# Mutations in a nanobody directed at a PemK/MazF toxin

The target was a Deinococcus PemK/MazF family toxin from a type II toxin-antitoxin system.

Target sequence: MTRGKAYPRGAVVLVDLDPSTGSEQGRKRPCIVLSDMKTVRTSGSRPLYFIVPLTTANKLTGPLAPQLKARPGGLPADSTALIMHARAIDPARIVRQWGTVDAQDVATLQAALRVLAEG

Starting nanobody, numbered sequentially: DVQLVESGGGVVQPGGSLRLSCVASGYTLDIYRMGWYRQAPGKEREKVAHIDFGGDTHYADSAKGRFTISRDESKNTVYLQMNSLRPEDTAAYYCRAYDARNYKAYWGQGTLVTVSS

This is the structural model for those sequences.
Amino acid sequence: MTRGKAYPRGAVVLVDLDPSTGSEQGRKRPCIVLSDMKTVRTSGSRPLYFIVPLTTANKLTGPLAPQLKARPGGLPADSTALIMHARAIDPARIVRQWGTVDAQDVATLQAALRVLAEG
Amino acid sequence: DVQLVESGGGVVQPGGSLRLSCVASGYTLDIYRMGWYRQAPGKEREKVAHIDFGGDTHYADSAKGRFTISRDESKNTVYLQMNSLRPEDTAAYYCRAYDARNYKAYWGQGTLVTVSS
């Protein structure tokens, strides 16, 4: 069995976004998975995960910067979701899962993505 | 299990600089936040600065503009560069690390900073 670990929608995952060469390691950042495993499987090839990166440097405000609260089993720290930086990633970039956010947090992020798409 | 070892403390005159280091060892991939606290004689322990995964930094008001926290993830090391030191910065400085999954906090043994007038 060579299948990788599955990460459901709402998973809080540590992602290696910018691996460096030589002595500098790439920056790893917490993200929330928004892709659904059902949708991912029907895409045909090795699936990509859709994620939203998080920051604790809470200088952004507005509908594209939702605020998410820390909770046991979920986010380890109060965080801002960087909706403008949402992207697809190869699952090989996922280092580990730290937790899972609840359905309300997922809905908040989905609503923010809708705002982005509607222009 | 995570162990933290601080170094870089010492005696310095007002206006001087010191660089503190904290090396983390053990299982460090779940450590989402590392930072520095200090405790002066007769006072409560207070946060000085912390840095999160992703590089996001946070400072207490007393540290802003004079102290810089940084992290070298490849060495599991956090630094506190302290410039323009004042006698009120005299304290024991402690490194602290926070685990994302079990919510445990780990402390170092402390390193003493003395700013003599």
């Amino acid at each position: 069995m060579t299948r990788g670990k599955a990460y459901p929608r709402g998973a809080v995952v540590l992602v290696d976004l910018d691996p460096s060469t030589g002595s500098e390691q790439g920056r790893k950042r917490p993200c929330i998975v928004l892709s659904d495993m059902k949708t991912v499987r029907t895409s045909g090839s090795r699936p990509l995960y859709f994620i939203v990166p998080l920051t604790t440097a809470n200088k952004l405000t507005g509908p594209l910067a939702p605020q998410l609260k820390a909770r046991p089993g979920g986010l380890p720290a109060d965080s801002t979701a960087l909706i403008m930086h949402a992207r697809a990633i190869d699952p090989a970039r996922i280092v580990r899962q730290w937790g899972t956010v609840d359905a309300q947090d997922v809905a908040t992020l989905q609503a923010a993505l809708r705002v982005l798409a509607e222009g | 299990d995570v162990q933290l070892v601080e170094s870089g403390g010492g005696v310095v005159q007002p206006g001087g600089s010191l660089r503190l280091s904290c090396v983390a060892s053990g299982y460090t991939l779940d450590i989402y936040r590392m930072g520095w606290y200090r405790q002066a004689p007769g006072k409560e322990r207070e946060k000085v600065a912390h840095i999160d995964f992703g590089g996001d930094t946070h400072y207490a008001d007393s540290a802003k503009g004079r102290f810089t926290i940084s992290r070298d993830e490849s060495k599991n090391t956090v630094y506190l560069q302290m410039n323009s030191l004042r006698p009120e910065d005299t304290a024991a400085y402690y490194c602290r690390a926070y685990d994302a999954r079990n919510y445990k906090a780990y402390w170092g043994q402390g390193t003493l900073v003395t700013v003599s007038s």

All structures and binding outcomes were computed predictions, not measurements.

## Step 1: tyrosine in place of Asp30 and Asp56, asparagine in place of Arg101

The binder's Asp30 and Asp56 formed salt bridges with target Arg96 and Arg29, respectively, while its Arg101 lay against target Trp98. All told, the variant was predicted to bind far more weakly. It had no reliable pose, plausibly because both bridges were gone.

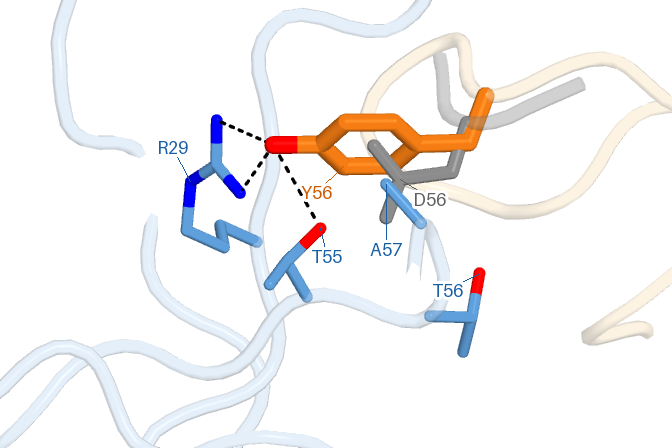
Tyrosine (orange) in place of Asp56 (gray), with target Arg29, Thr55, Thr56 and Ala57 (blue). Only one of the repeated predictions is pictured each time, with dashes for its possible hydrogen bonds; the discussion ignores those that don't recur across predictions.

## Step 2: isoleucine in place of Asp56, asparagine in place of Tyr103

Asp56 also hydrogen-bonded to target Thr55 and Thr56, and Tyr103 to the target backbone at Arg71 and Gly73. The modelled grip loosened greatly. No dependable complex emerged, perhaps because isoleucine could not replace the aspartate's polar bonds.

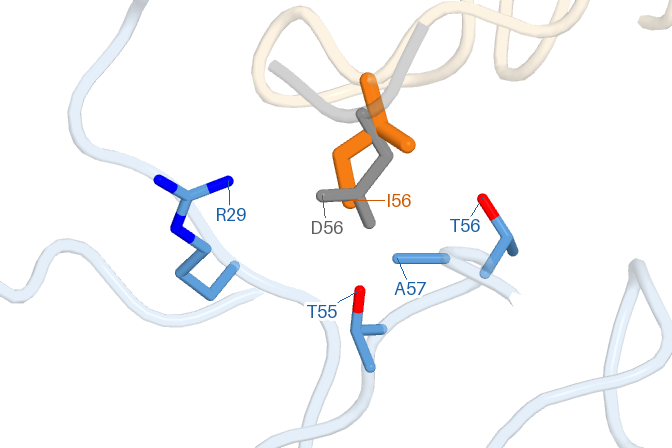
Isoleucine in place of Asp56, with target Arg29, Thr55 and Thr56.

## Step 3: serine in place of Leu29, asparagine in place of Asp52, tyrosine in place of His58

Leu29 grazed target Leu14, Arg96 and Trp98; the binder's Asp52 and His58 hydrogen-bonded to target Thr56. These mutations were likely very detrimental to binding. The pose was uncertain, and disturbed bonding to Thr56 was one possible cause.

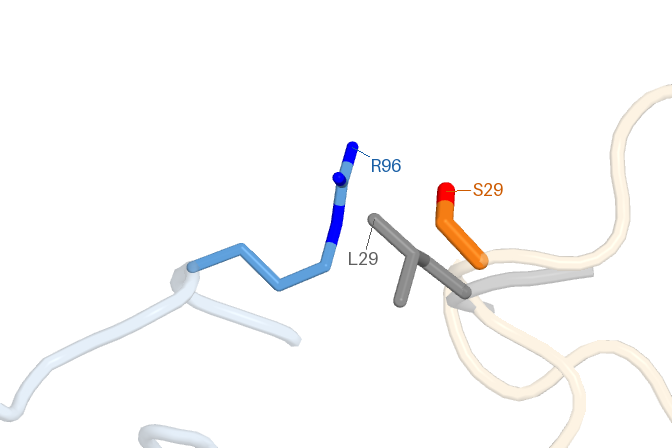
Serine in place of Leu29, overlaid on the parent's pose, with target Arg96.

## Step 4: tyrosine in place of Asp52 and His58, glutamine in place of Gly54

Asp52 and His58 held target Thr56, while Gly54's backbone bonded to target Lys28 and Arg29. Overall, predicted binding was far weaker. The nanobody could not be placed confidently, and three larger side chains may have crowded this patch.

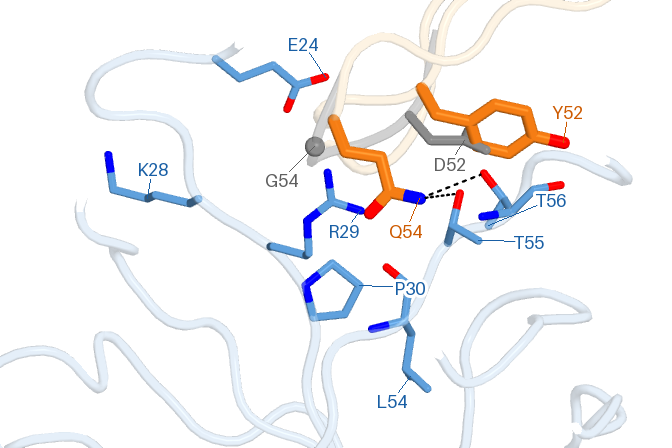
Glutamine in place of Gly54 and tyrosine in place of Asp52, with target Lys28, Arg29 and Thr56.

## Step 5: leucine in place of Asp30, phenylalanine in place of Asp52, glycine in place of Phe53

The aspartates engaged target Arg96 and Thr56, and Phe53 rested against target Leu14 and Trp98. The computed grip slackened sharply. No clear pose remained, probably reflecting the combined loss of polar bonds and aromatic packing.

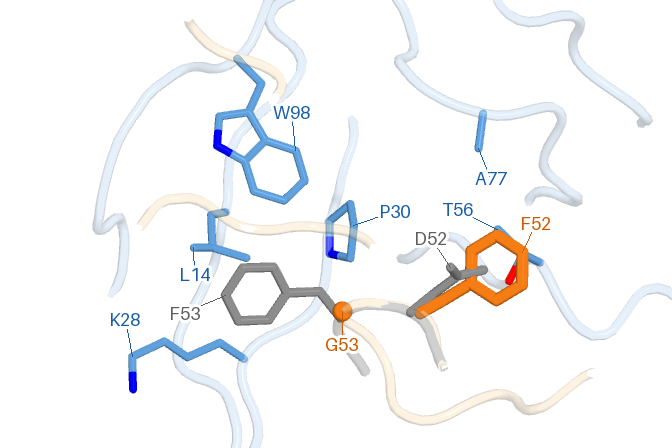
Phenylalanine in place of Asp52 and glycine in place of Phe53, overlaid on the parent's pose, with target Leu14, Thr56 and Trp98.

## Step 6: serine in place of Asp30, threonine in place of Phe53 and Gly54

Asp30 and Phe53 both met target Trp98, and Gly54 bonded to target Lys28. Relative to the parent, the combination was expected to harm binding severely. Its contacts were unresolved, but small hydroxyl-bearing residues presumably replaced neither charge nor ring.

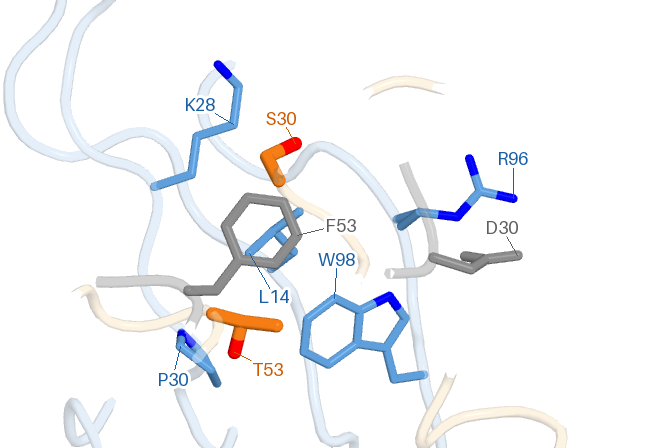
Threonine in place of Phe53 and serine in place of Asp30, overlaid on the parent's pose, with target Leu14, Arg96 and Trp98.

## Step 7: phenylalanine in place of Tyr27, tyrosine in place of Phe53, tryptophan in place of Tyr103

Tyr27 hydrogen-bonded to target Arg96, Phe53 touched target Leu14, and Tyr103 leaned on target Pro72. Altogether, the variant was predicted to bind much more weakly. It lacked a trustworthy pose despite staying aromatic, so the two lost hydroxyls may have mattered.

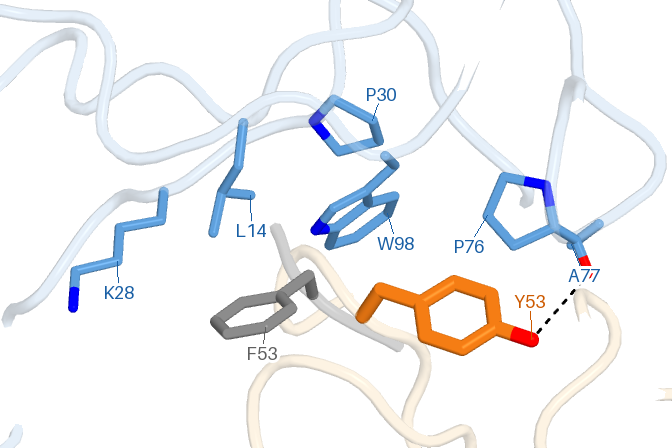
Tyrosine in place of Phe53, with target Leu14, Lys28 and Trp98.

## Step 8: leucine in place of Tyr32, alanine in place of Gly54, histidine in place of Asp56

Tyr32 nestled against target Pro76, Ala77 and Trp98; the binder's Gly54 and Asp56 engaged target Arg29. The predicted grip loosened drastically. No pose was convincing, possibly because a ring and a salt bridge disappeared together.

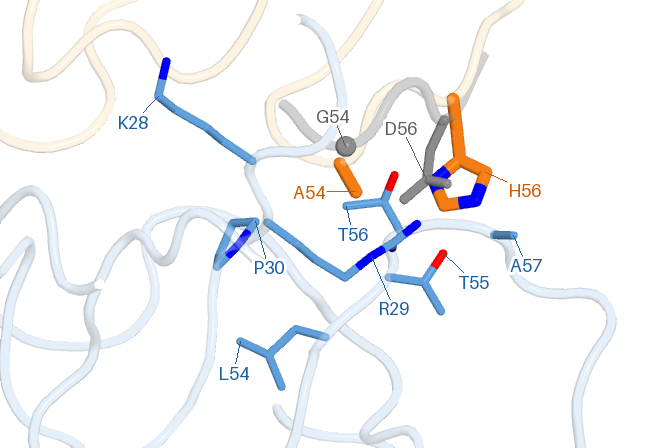
Histidine in place of Asp56 and alanine in place of Gly54, with target Lys28, Arg29 and Thr55.

## Step 9: tyrosine in place of His58, leucine in place of Tyr98, glycine in place of Tyr103

His58 bonded to target Thr56 and Tyr103 to the loop around target Pro72, whereas the binder's Tyr98 had no stable contact. The mutations were likely beneficial for binding, and the variant became the parent.

None of the new residues touched the target steadily. The binder's Leu29 gained packing against target Val95 and a backbone hydrogen bond to target Trp98, while Asp30 lost its bond to that tryptophan. These contacts did not clearly explain the gain, but Tyr103 was dispensable here.

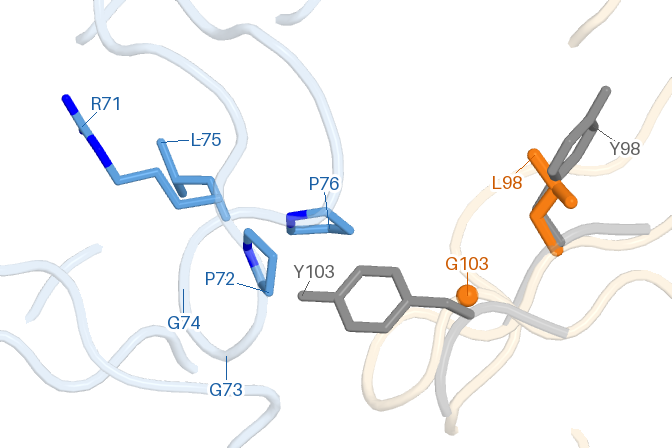
Glycine in place of Tyr103 and leucine in place of Tyr98, with target Arg71 through Pro76.

## Step 10: phenylalanine in place of Tyr32, lysine in place of Asp52, asparagine in place of Gly54

The outgoing residues hydrogen-bonded to target Pro76, Thr56 and Lys28, respectively. In sum, computed binding was far weaker. The pose was indeterminate; a lost hydroxyl or a positive charge facing this basic surface could have contributed.

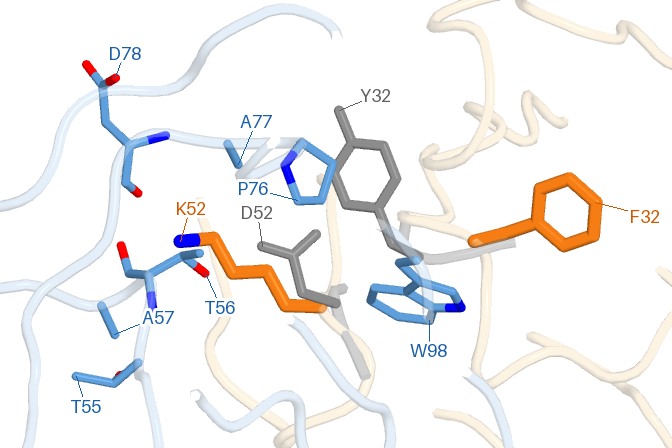
Phenylalanine in place of Tyr32 and lysine in place of Asp52, overlaid on the parent's pose, with target Thr56 and Pro76.

## Step 11: alanine in place of Gly54, aspartate in place of Gly55, leucine in place of Asp56

Gly54 and Asp56 engaged target Arg29, while Gly55 made no lasting contact. The modelled grip weakened greatly. No reliable pose formed, suggesting that a neighboring aspartate could not stand in for Asp56.

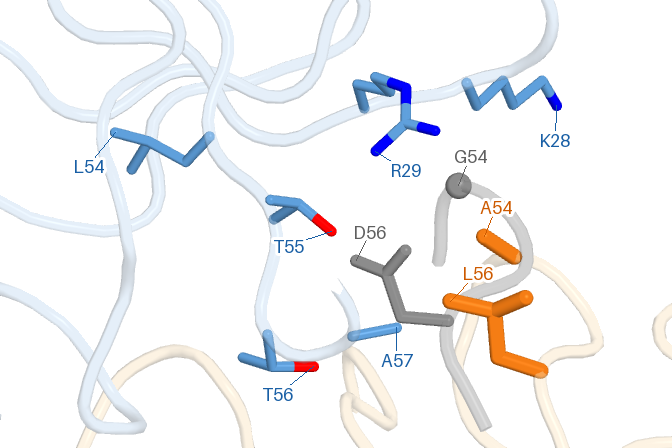
Leucine in place of Asp56 and alanine in place of Gly54, with target Lys28, Arg29 and Thr55.

## Step 12: asparagine in place of Gly55, glycine in place of Ala100

Gly55 had no steady partner, but Ala100 sat against target Pro76 and Trp98. The pair was likely detrimental to binding. Asn55 gained no stable contact and Gly100 only brushed those residues, suggesting that alanine's methyl group had supplied useful packing.

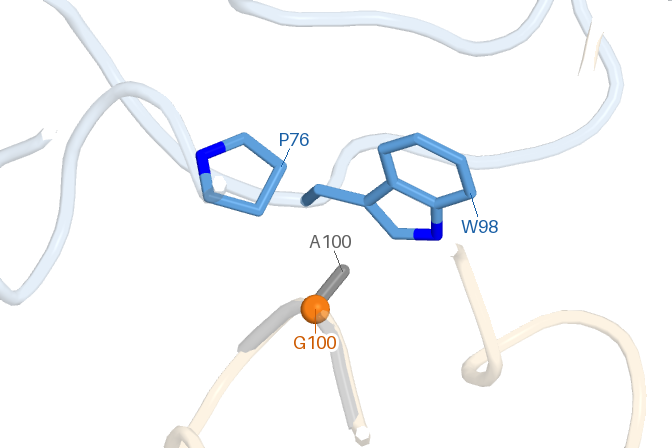
Glycine in place of Ala100, with target Pro76 and Trp98.

## Step 13: isoleucine in place of Asp30, glutamine in place of Arg101

Asp30 paired with target Arg96, while Arg101 lay near that like charge and against target Trp98. All told, predicted binding fell steeply. No pose was dependable, and any relief of repulsion was apparently outweighed, perhaps by the lost salt bridge.

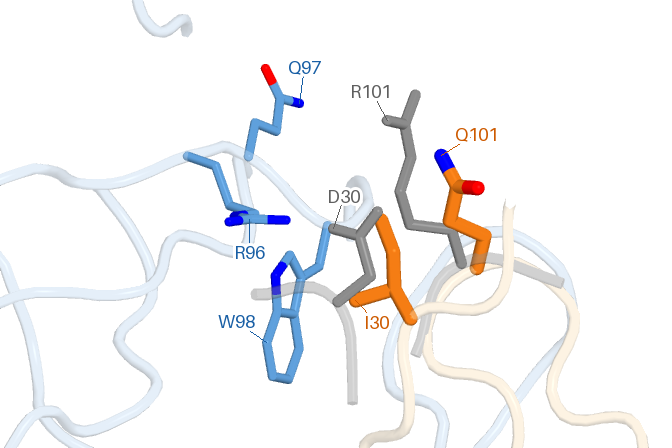
Isoleucine in place of Asp30 and glutamine in place of Arg101, with target Arg96 and Trp98.

## Step 14: aspartate in place of Leu29, tyrosine in place of Phe53

Leu29 contacted target Val95, Arg96 and Trp98; Phe53 met target Leu14, Lys28 and Trp98. The predicted grip tightened, and both mutations entered the parent.

In a shifted pose, Tyr53 kept its predecessor's partners and added target Pro30, while Asp29 only skimmed the target. The binder's Asp30 regained its hydrogen bond to target Trp98, although Tyr32 and Gly54 lost bonds to the target backbone. Broader packing or extra negative charge near target Arg96 may have helped.

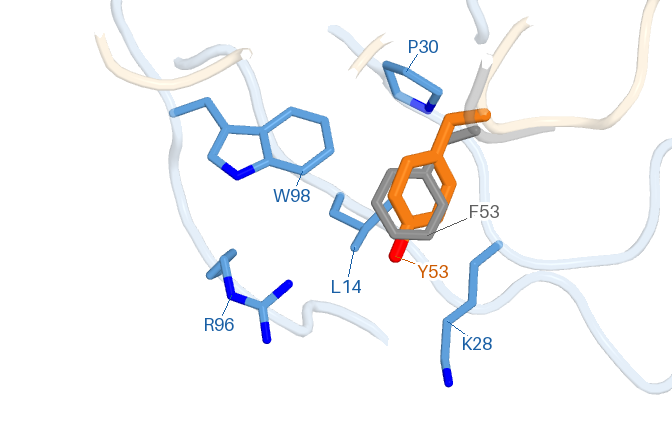
Tyrosine in place of Phe53, with target Leu14, Lys28, Pro30 and Trp98.

## Step 15: tyrosine in place of Asp30, tryptophan in place of Asp56, methionine in place of Leu98

The aspartates still paired with target Arg96 and Arg29, and Leu98 now touched target Pro76 and Ala77. The mutations were expected to be highly detrimental to binding. No credible pose survived, again plausibly through loss of both salt bridges.

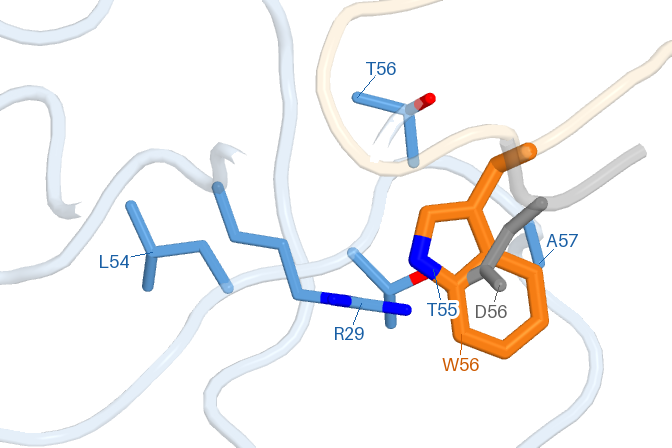
Tryptophan in place of Asp56, with target Arg29 and Thr55.

## Step 16: proline in place of Asp29, phenylalanine in place of Tyr32, asparagine in place of Asp56

Asp29 grazed target Arg96, Tyr32 hydrogen-bonded to target Ser79, and Asp56 paired with target Arg29. Overall, modelled binding was far weaker.

The pose moved, with Pro29 scarcely reaching target Arg96. Phe32 lost target Ser79 and Pro30, while Asn56 bonded to target Thr55 and Thr56 without a salt bridge. Similar shapes apparently could not replace the hydroxyl and charge, though proline may have contributed.

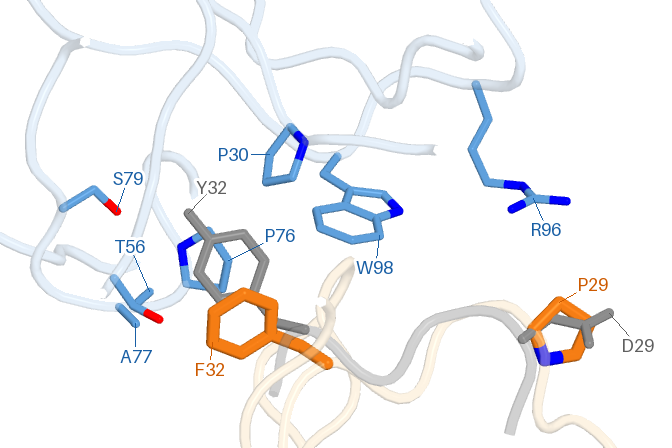
Phenylalanine in place of Tyr32 and proline in place of Asp29, with target Ser79, Arg96 and Trp98.

## Step 17: leucine in place of Arg33, proline in place of Gly54, histidine in place of Tyr58

Arg33 lightly touched target Thr56, Ala77 and Asp78; Gly54 skirted target Arg27 through Arg29; Tyr58 rested on target Ala57. The computed grip tightened, and the mutations were kept.

Pro54 lay against target Arg29 and Pro30, its backbone bonding to target Arg27. The restored His58 hydrogen-bonded to target Asn58, while Leu33 stayed peripheral. The new contacts or the reduced positive charge could have explained the gain.

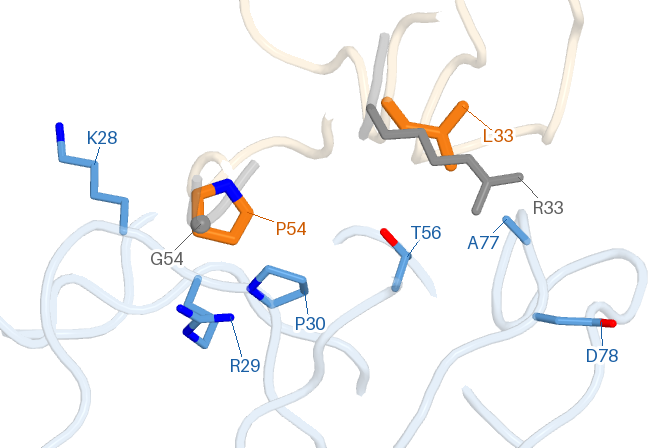
Proline in place of Gly54 and leucine in place of Arg33, with target Arg29, Pro30, Thr56 and Ala77.

## The final design and the target's preferences

The best design came from step 17 and was predicted to bind far better than the start. It carried Asp29, Leu33, Tyr53, Pro54, Leu98 and Gly103 as new residues.

Final sequence: DVQLVESGGGVVQPGGSLRLSCVASGYTDDIYLMGWYRQAPGKEREKVAHIDYPGDTHYADSAKGRFTISRDESKNTVYLQMNSLRPEDTAAYYCRALDARNGKAYWGQGTLVTVSS

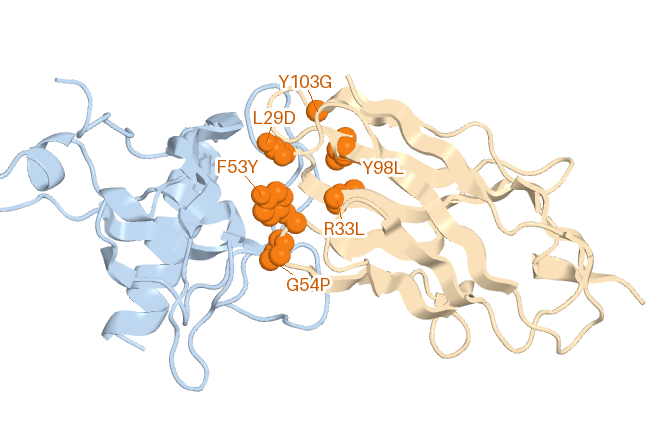
The final complex, with the target pale blue, the binder pale orange and side chains differing from the start as orange spheres.

The predictions favored aspartates at binder positions 30 and 56, opposite target Arg96 and Arg29, and at 52, hydrogen-bonded to target Thr56. They also favored packing around target Trp98 by the binder's Tyr32, Tyr53, Ala100 and Arg101, with Tyr32 bonding to target Ser79. Proline suited position 54, leucine 98, and a hydrogen-bonding histidine 58.

Because no mutation was tested alone, these preferences remained inferences. The predictions weighed against replacing any of those three aspartates, removing Tyr32's hydroxyl, or stripping the ring from position 53 or the methyl group from position 100.